The binder covered a mostly helical patch on an HTH domain-containing protein from Alteromonadaceae, a surface where greasy side chains lie among charged and polar ones. All structures here were modelled, so every effect on binding is a prediction, not a measurement.

Target sequence: MKKVISTSVVKSAGDRVIRCFLLETLIPRYPKYKTVAQLQEELITHGFECSKKTIYRDMDLLSCFKPIVCAEETHPRGYSMYTD

Starting binder, 94 residues: MVDFAKIAERFKENGNNSEQLAKDLSDAFDEYANTISSPKKRALAIRFFDYFRRFAMAIFSALSELGLDDLVKEAKELEKQFENAYNKLMKLIQ

Backbone model:
């Protein structure tokens, strides 16, 4: 049976797009950092419940066209927008 | 508003032409942005439209195997998704 790839992607497109947009505004400018847990809490405050796994995927997507830096030496990881 | 169903019809009519799809999406979002009179709201909307346009391109590419009727059905769902997301965004910044 051929899997219908389109249905789940389309039904989630609105939430994913606005979530990515909000994450771009919530991620602090370098040298300030926020963890995925902190970003998740802020998204929940705006009415966007999602798992940390979902936010990690969103951060991967955002990294493709935004200058996101990660403080890998910290645990948990912090994320920042490096615009300089 | 952006008519994803019409864009899907044109995509299939032109043999799954990705270049025409990209132009149609860009034109539709540009046209919608021009209806926003507030420069501040328009600038924000353009940034949001850039995100949604990228997702729409990926979705239509992934759905290129669908026939016309099935693709139009998915495009209508995408229209609903866009309108809901855009309305939520505008309420958050009010």
């Amino acid at each position: 049976m051929k899997k219908v790839i389109s249905t789940s992607v389309v039904k989630s497109a609105g939430d994913r797009v606005i979530r990515c947009f909000l994450l771009e505004t919530l991620i602090p400018r370098y040298p300030k950092y926020k963890t995925v847990a902190q970003l998740q809490e802020e998204l929940i405050t705006h009415g966007f419940e999602c798992s940390k796994k979902t936010i990690y995927r969103d951060m991967d997507l955002l990294s493709c066209f935004k200058p996101i830096v990660c403080a890998e030496e910290t645990h948990p990881r912090g994320y920042s927008m490096y615009t300089d | 508003m952006v008519d994803f169903a019409k864009i899907a019809e044109r995509f299939k009519e032109n043999g799954n032409n990705s270049e025409q799809l990209a132009k149609d999406l860009s034109d539709a979002f540009d046209e919608y942005a021009n209806t926003i009179s507030s420069p501040k709201k328009r600038a924000l909307a353009i940034r949001f439209f850039d995100y949604f346009r990228r997702f729409a391109m990926a979705i239509f590419s992934a759905l290129s195997e669908l026939g016309l009727d099935d693709l139009v059905k998915e495009a209508k769902e995408l229209e609903k998704q866009f309108e809901n997301a855009y309305n939520k965004l505008m309420k958050l910044i009010q």

The starting minibinder met this patch with its third and fourth helices. Helix 3 ran from the target's Val10, past Val17, to Phe21 and Glu24, and also reached Leu61, Leu62 and Phe65. Helix 4 lay alongside, against the target's Lys11, Gly14 and Asp15. Each round mutated the current lead, the best design up to that point, and was compared with it.

## Round 1: along helix 4

Glu74Leu + Ala85Arg + Leu89Ala left predicted binding about the same. The binder's Leu74 settled against the target's Ser6 and Val10, Arg85 gained a salt bridge to Asp15 and a hydrogen bond to the Gly14 backbone, and Ala89 touched Ile18 as well as Phe21. However, the binder's Gln81 lost its hydrogen bonds to the backbone of the target's Lys11 and Gly14. Gains and losses may have cancelled, and the starting design remained the current lead.

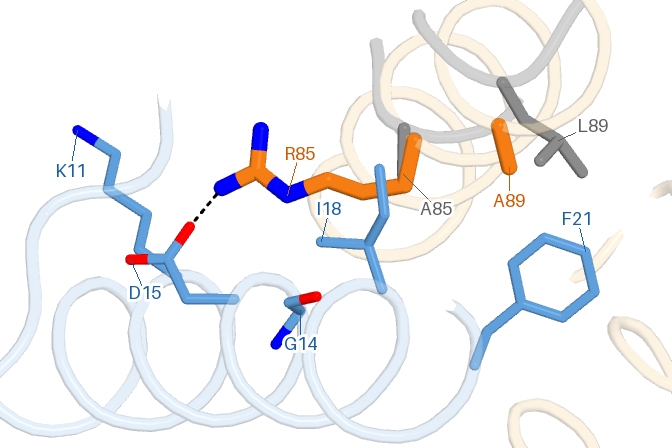
Ala85Arg and Leu89Ala near the target's Lys11, Gly14, Asp15, Ile18 and Phe21, with old side chains gray, new ones orange and target residues blue. Dashes in these pictures mark polar contacts in a single prediction; the text goes by what most predictions agree on, which may be fewer bonds.

## Round 2: helices 1 and 3

Ala8Leu + Asn14Ser + Ile46Met made no real difference to predicted binding. None of these binder positions held a lasting contact with the target before or after, which probably explains the indifference. The mutations were dropped.

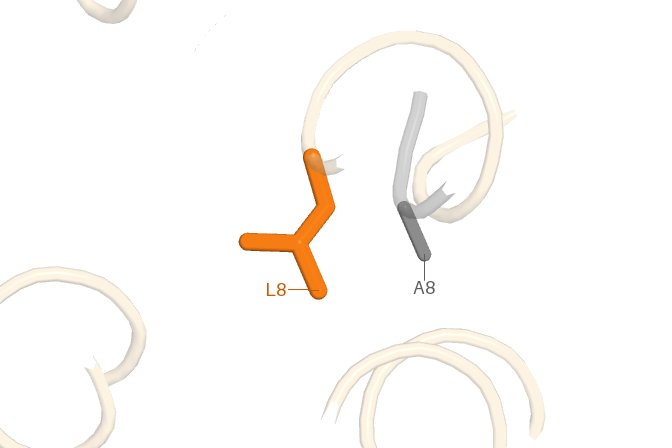
Ala8Leu, with no target residue near enough to draw.

## Round 3: positions 48, 59 and 81

Phe48Leu + Ile59Leu + Gln81Ala was expected to be a weaker binder and was set aside. The binder's Phe48 had covered the target's Val17, Ile18 and Phe21, Ile59 had rested on Val10, and Gln81 had hydrogen-bonded to the target backbone. The mutant could not be placed reliably on the target, so the cost of a smaller side chain, a reshaped one and the removal of an amide could not be separated.

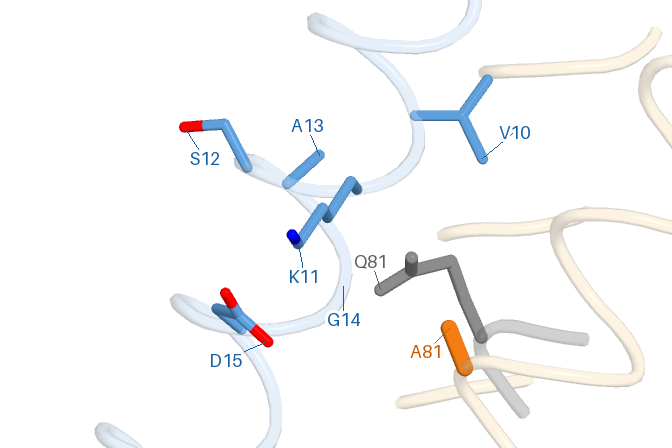
Gln81Ala beside the target's stretch from Val10 to Asp15.

## Round 4: positions 47 and 59

With Arg47Gln + Ile59Leu, predicted binding was weaker, and the current lead stayed. The binder's Arg47 had lain on the target's Phe21 and formed a salt bridge with Glu24, which neutral glutamine cannot do. Leucine at binder position 59 also moved the branch point of the side chain that had met the target's Val10. No dependable bound arrangement emerged, and either mutation could have been responsible.

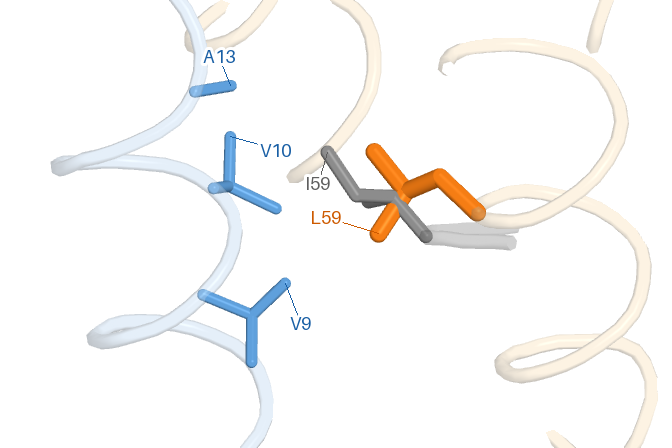
Ile59Leu by the target's Val9, Val10 and Ala13.

## Round 5: positions 55 and 88

Phe55Ile + Lys88Trp strengthened predicted binding and became the current lead. The binder's Ile55 kept the same target partners as the phenylalanine: Arg16, Val17 and Leu61. Trp88 gave up the lysine's salt bridge with the target's Asp15 and spread over Ile18, Phe21, Leu22 and Phe48. A more compact fit at 55 or greater nonpolar coverage at 88 could each explain the gain.

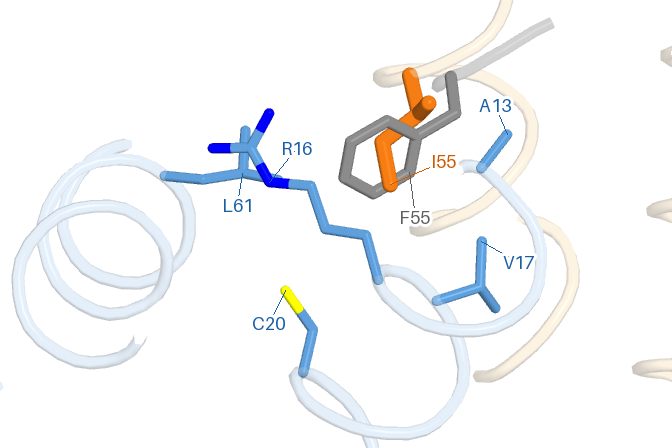
Phe55Ile among the target's Ala13, Arg16, Val17, Cys20 and Leu61.

## Round 6: position 51

Tyr51Ile was expected to be a much stronger binder, and it took over as the current lead. The binder's tyrosine had sat among the target's Cys20, Phe21, Leu62 and Phe65 while hydrogen-bonding to Glu24. Isoleucine lost Glu24, kept the others and added Val17. Nearby, the binder's Arg47 gained a hydrogen bond to the target's Thr25, and its Phe52 reached Ala13, although a little packing was lost elsewhere.

This greasy site seemed to suit a compact, branched side chain, perhaps because it let helix 3 seat more closely. That fit apparently outweighed the tyrosine's hydrogen bond.

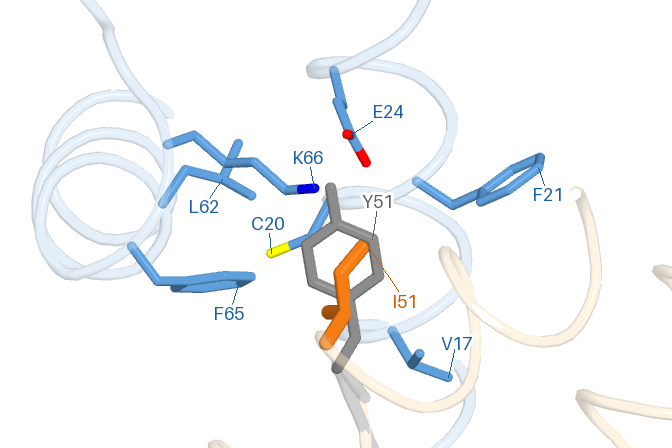
Tyr51Ile amid the target's Val17, Cys20, Phe21, Glu24, Leu62 and Phe65.

## Round 7: position 77

Predicted binding hardly moved with Glu77Met. Methionine lay against the target's Val10 and Lys11 just as the binder's glutamate had, suggesting that the charge mattered little here. It was not kept.

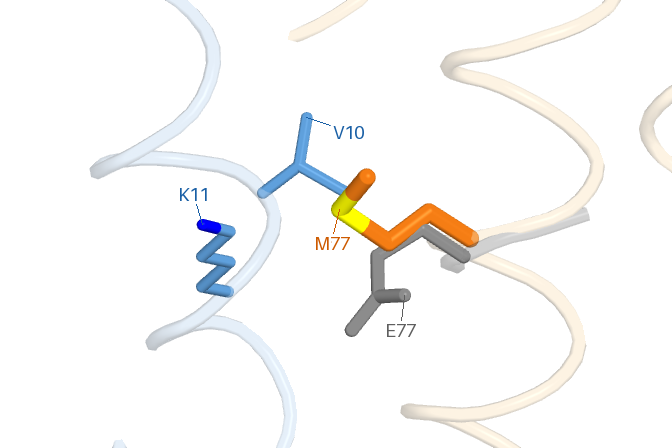
Glu77Met next to the target's Val10 and Lys11.

## Round 8: positions 48 and 77

Phe48Tyr + Glu77Gln made predicted binding much weaker and was discarded. The binder's Tyr48 kept the target's Phe21 but lost Val17, while Gln77 kept Val10 but lost Lys11. The binder's Arg47 also came away from the target's Phe21 and Thr25, and Phe52 left Ala13, which Phe82 now touched. A hydroxyl in nonpolar surroundings may have shifted the interface, though the tyrosine was not tested alone.

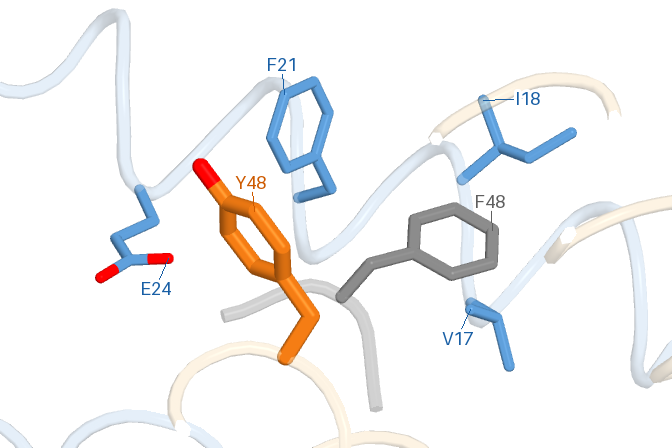
Phe48Tyr near the target's Val17, Ile18, Phe21 and Glu24.

## Round 9: positions 54, 88 and 89

Arg54Phe + Trp88Lys + Leu89Phe was expected to be a stronger binder and was carried forward as the current lead. Where the binder's Arg54 had touched only the target's Phe65, the new ring covered Leu61 and Cys64 too. The restored Lys88 kept just the target's Ile18, and Phe89 took the leucine's place on Phe21, which the binder's Phe48 no longer touched.

Wider nonpolar coverage at 54 is a plausible explanation, but the mutations came together. The gain did suggest that tryptophan at 88 was dispensable.

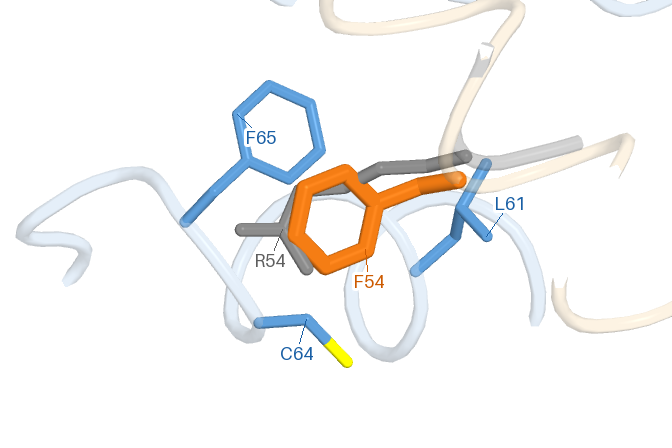
Arg54Phe beside the target's Leu61, Cys64 and Phe65.

## Round 10: position 89

Phe89His weakened predicted binding, so the phenylalanine stayed. Histidine still met the target's Phe21, but the binder's Lys88 lost touch with Ile18. The smaller, more polar ring was probably a poorer partner for this hydrophobic spot.

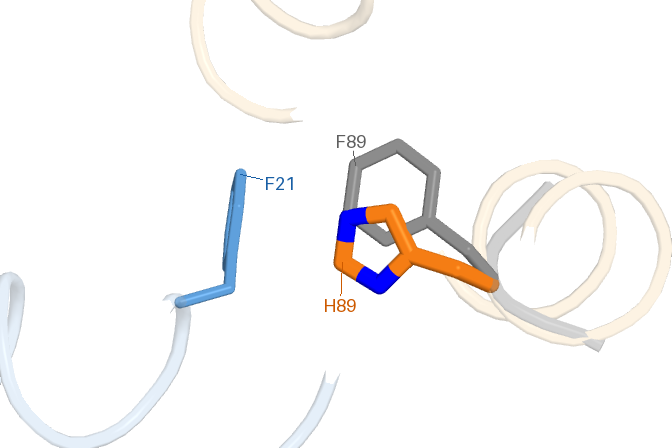
Phe89His against the target's Phe21.

## Round 11: position 62

After Ala62Leu, predicted binding was essentially unchanged. The binder's alanine had made no stable contact, whereas leucine reached the target's Val9. This extra touch at the edge of the site brought no evident benefit and was not retained.

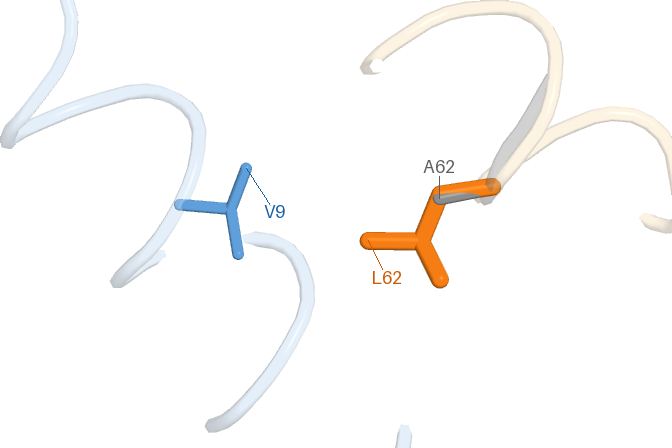
Ala62Leu near the target's Val9.

## Round 12: along helix 3

Arg47Met + Ile59Val + Leu63Trp was expected to be a far weaker binder and went no further. Methionine could not reproduce the polar bonds from the binder's Arg47 to the target's Glu24 and Thr25. Valine shortened the side chain lying on the target's Val9 and Val10, and tryptophan added bulk where leucine had only grazed Ser6 and Val10. With no trustworthy model of the complex, the cause remained open.

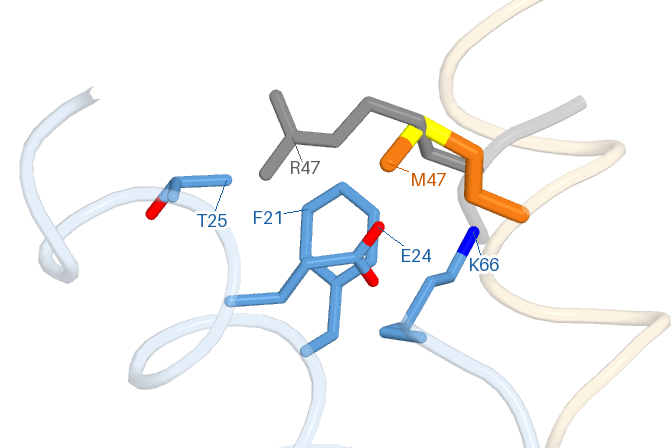
Arg47Met near the target's Phe21, Glu24, Thr25 and Lys66.

## Round 13: position 62

Ala62Val gave about the same predicted binding as the current lead. Neither side chain engaged the target consistently, so the added bulk apparently had nothing to work on. Alanine stayed.

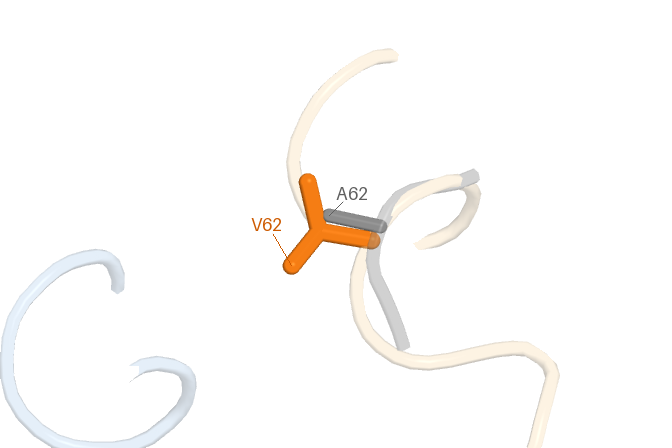
Ala62Val, with no target residue within drawing range.

## Round 14: positions 51 and 78

Predicted binding was much weaker with Ile51Val + Leu78Lys, and both were dropped. The binder's Ile51 had nestled among the target's Val17, Cys20, Phe21, Leu62 and Phe65, and its Leu78 had rested on Val10. The mutant's position on the target was uncertain. Valine may have underfilled the first site, or lysine may have brought an unwelcome charge to the second.

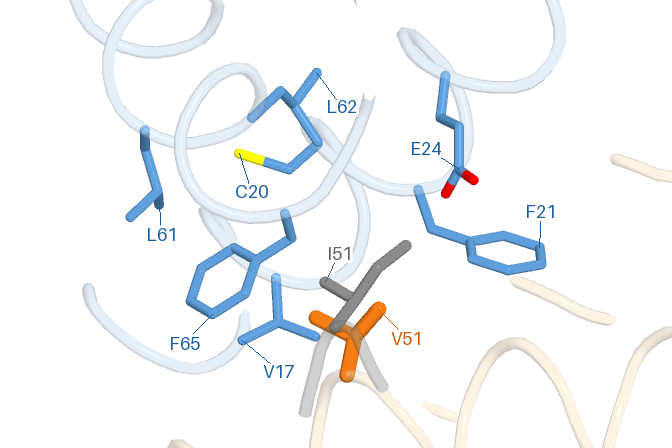
Ile51Val among the target's Val17, Cys20, Phe21, Leu62 and Phe65.

## Round 15: positions 52, 63 and 89

Phe52Tyr + Leu63Val + Phe89Ala was expected to bind much more weakly, leaving the current lead in place. The binder's Tyr52 held the target's Val17 but lost Ala13, Val63 touched Ser6, and Ala89 offered Phe21 only a methyl group. The binder's Phe48 and Ile93 picked up that ring, while Gln81 lost its hydrogen bond to the target's Lys11 backbone. The new hydroxyl and the missing ring were both suspects, though alanine at 89 had been tolerated in round 1's different setting.

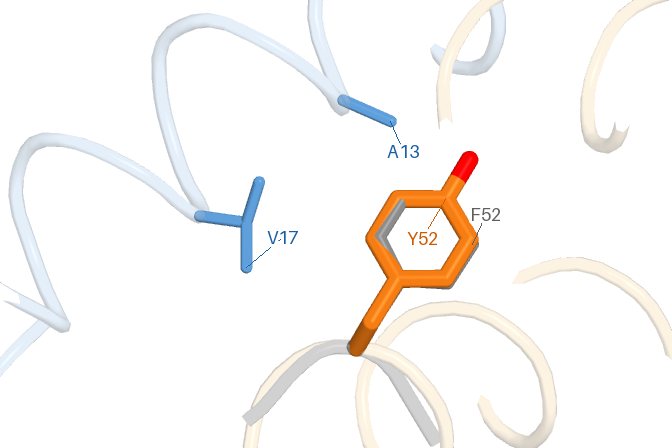
Phe52Tyr by the target's Ala13 and Val17.

## Round 16: position 47

Arg47Ala sharply weakened predicted binding and was not adopted. The binder's arginine had laid its long stem on the target's Phe21 while its tip bonded to Glu24 and Thr25. Alanine is too short for either job, and the complex could no longer be modelled with confidence. This single mutation showed that the position mattered, without separating packing from charge.

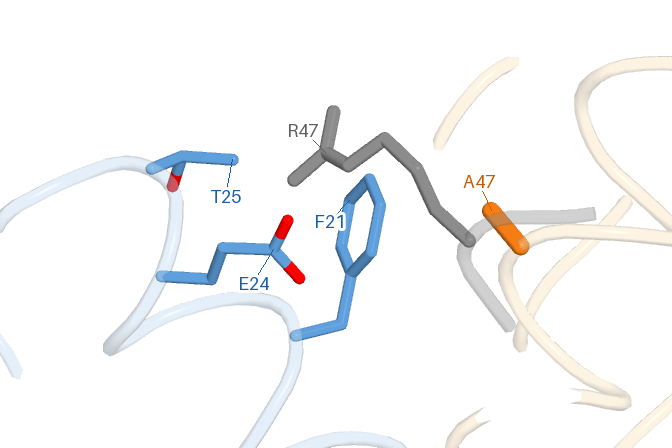
Arg47Ala near the target's Phe21, Glu24 and Thr25.

## Round 17: positions 55 and 59

Ile55Phe + Ile59Leu was expected to be a much weaker binder, so both isoleucines stayed. The binder's Phe55 reached the target's Val9 but lost Val17 and Leu61, and Leu59 kept Val10 but lost Val9. The binder's Phe52 also left the target's Ala13, and a regained salt bridge from Lys88 to Asp15 did not compensate. Together, the replacements seemed to fit this nonpolar stretch less snugly.

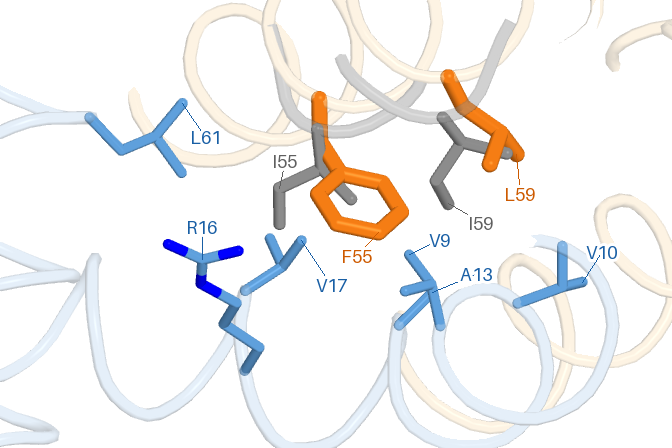
Ile55Phe and Ile59Leu with the target's Val9, Val10, Ala13, Arg16, Val17 and Leu61.

## Round 18: positions 44 and 62

With Leu44Ala + Ala62Gly, predicted binding fell steeply, and the pair was discarded. The binder lost a faint contact from Leu44 to the target's Phe21 and the hydrogen bond from Arg47 to Thr25, while Gly62 merely brushed Lys3 and Ile5. These small changes hardly explain so large a drop. Glycine may have loosened helix 3, but that is conjecture.

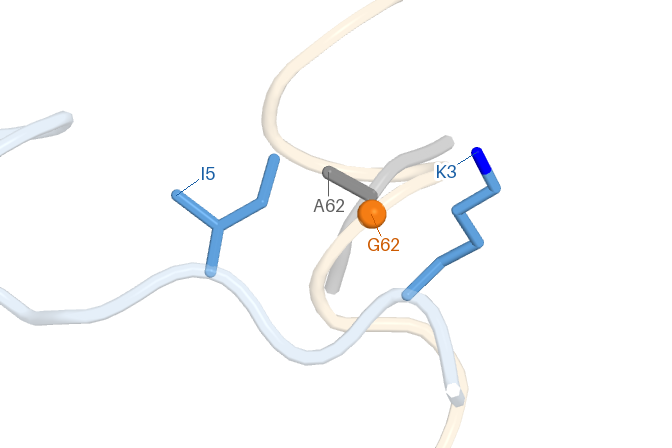
Ala62Gly near the target's Lys3 and Ile5.

## Round 19: positions 47, 50 and 74

Arg47Leu + Asp50Gln + Glu74Gln left predicted binding roughly level, and the current lead was kept. The binder's Leu47 lay against the target's Phe21 and Glu24 without the salt bridge or the hydrogen bond to Thr25. Gln50 and Gln74 kept their predecessors' target partners, Phe65 and Thr7. Set beside the alanine result, this suggested that packing at 47 can stand in for the polar bonds, although removing two acidic groups may have offset a loss.

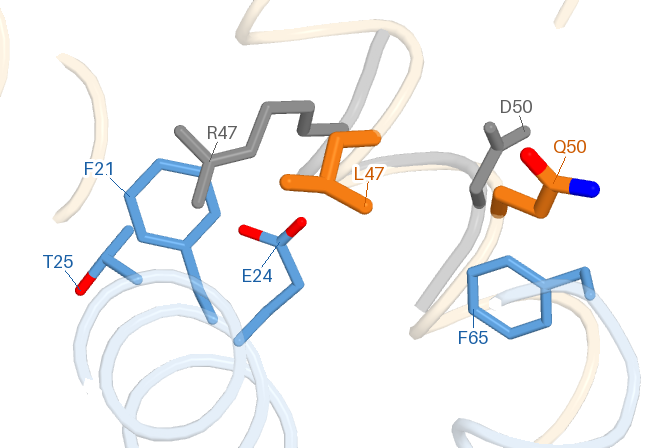
Arg47Leu and Asp50Gln near the target's Phe21, Glu24, Thr25 and Phe65.

## What this target wants

The best design was the one from round 9, which differed from the start by Tyr51Ile + Arg54Phe + Phe55Ile + Leu89Phe. It was expected to be a much stronger binder than the starting design, and its interface was modelled with confidence.

Final binder: MVDFAKIAERFKENGNNSEQLAKDLSDAFDEYANTISSPKKRALAIRFFDIFRFIAMAIFSALSELGLDDLVKEAKELEKQFENAYNKFMKLIQ

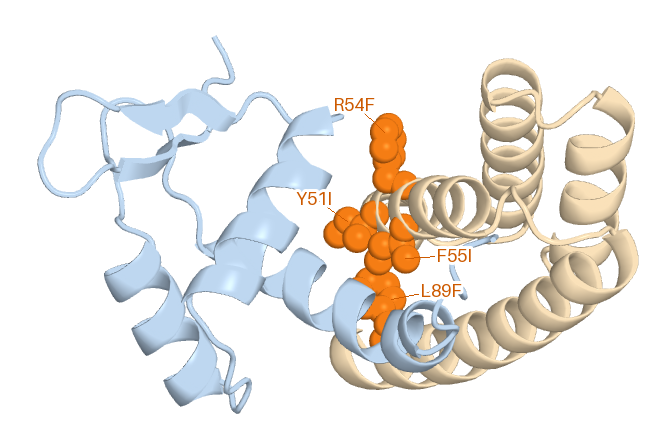
The whole final complex, with the target pale blue, the binder pale orange and the side chains that differ from the start as orange spheres.

The predictions favored a close nonpolar fit along binder helix 3. The clearest preference was isoleucine over tyrosine at 51, among the target's Val17, Cys20, Phe21, Leu62 and Phe65. Combined mutations also supported Ile55 and Ile59 along the target's Val9 to Val17, Phe48 and Phe52 on Val17, and Phe54 over Leu61, Cys64 and Phe65. Binder position 47 appeared to need a substantial side chain against the target's Phe21: arginine served, as did leucine in one combination, while variants with glutamine or methionine fared worse.

On binder helix 4, the models preferred phenylalanine to histidine at 89, facing the target's Phe21. The best design also kept Leu78 on the target's Val10 and Gln81 bonded to the target backbone, though neither was tested alone.

The predictions argued most directly against alanine at binder position 47, tyrosine at 51 and histidine at 89. With less certainty, they discouraged tyrosine at 48 or 52, replacing Ile59, lysine at 78, and trimming 44 and 62 together. Extra hydrophobic bulk at 62 or 77 earned nothing, so the models favored getting the shape to fit at the centre of the patch over adding contacts at its edge.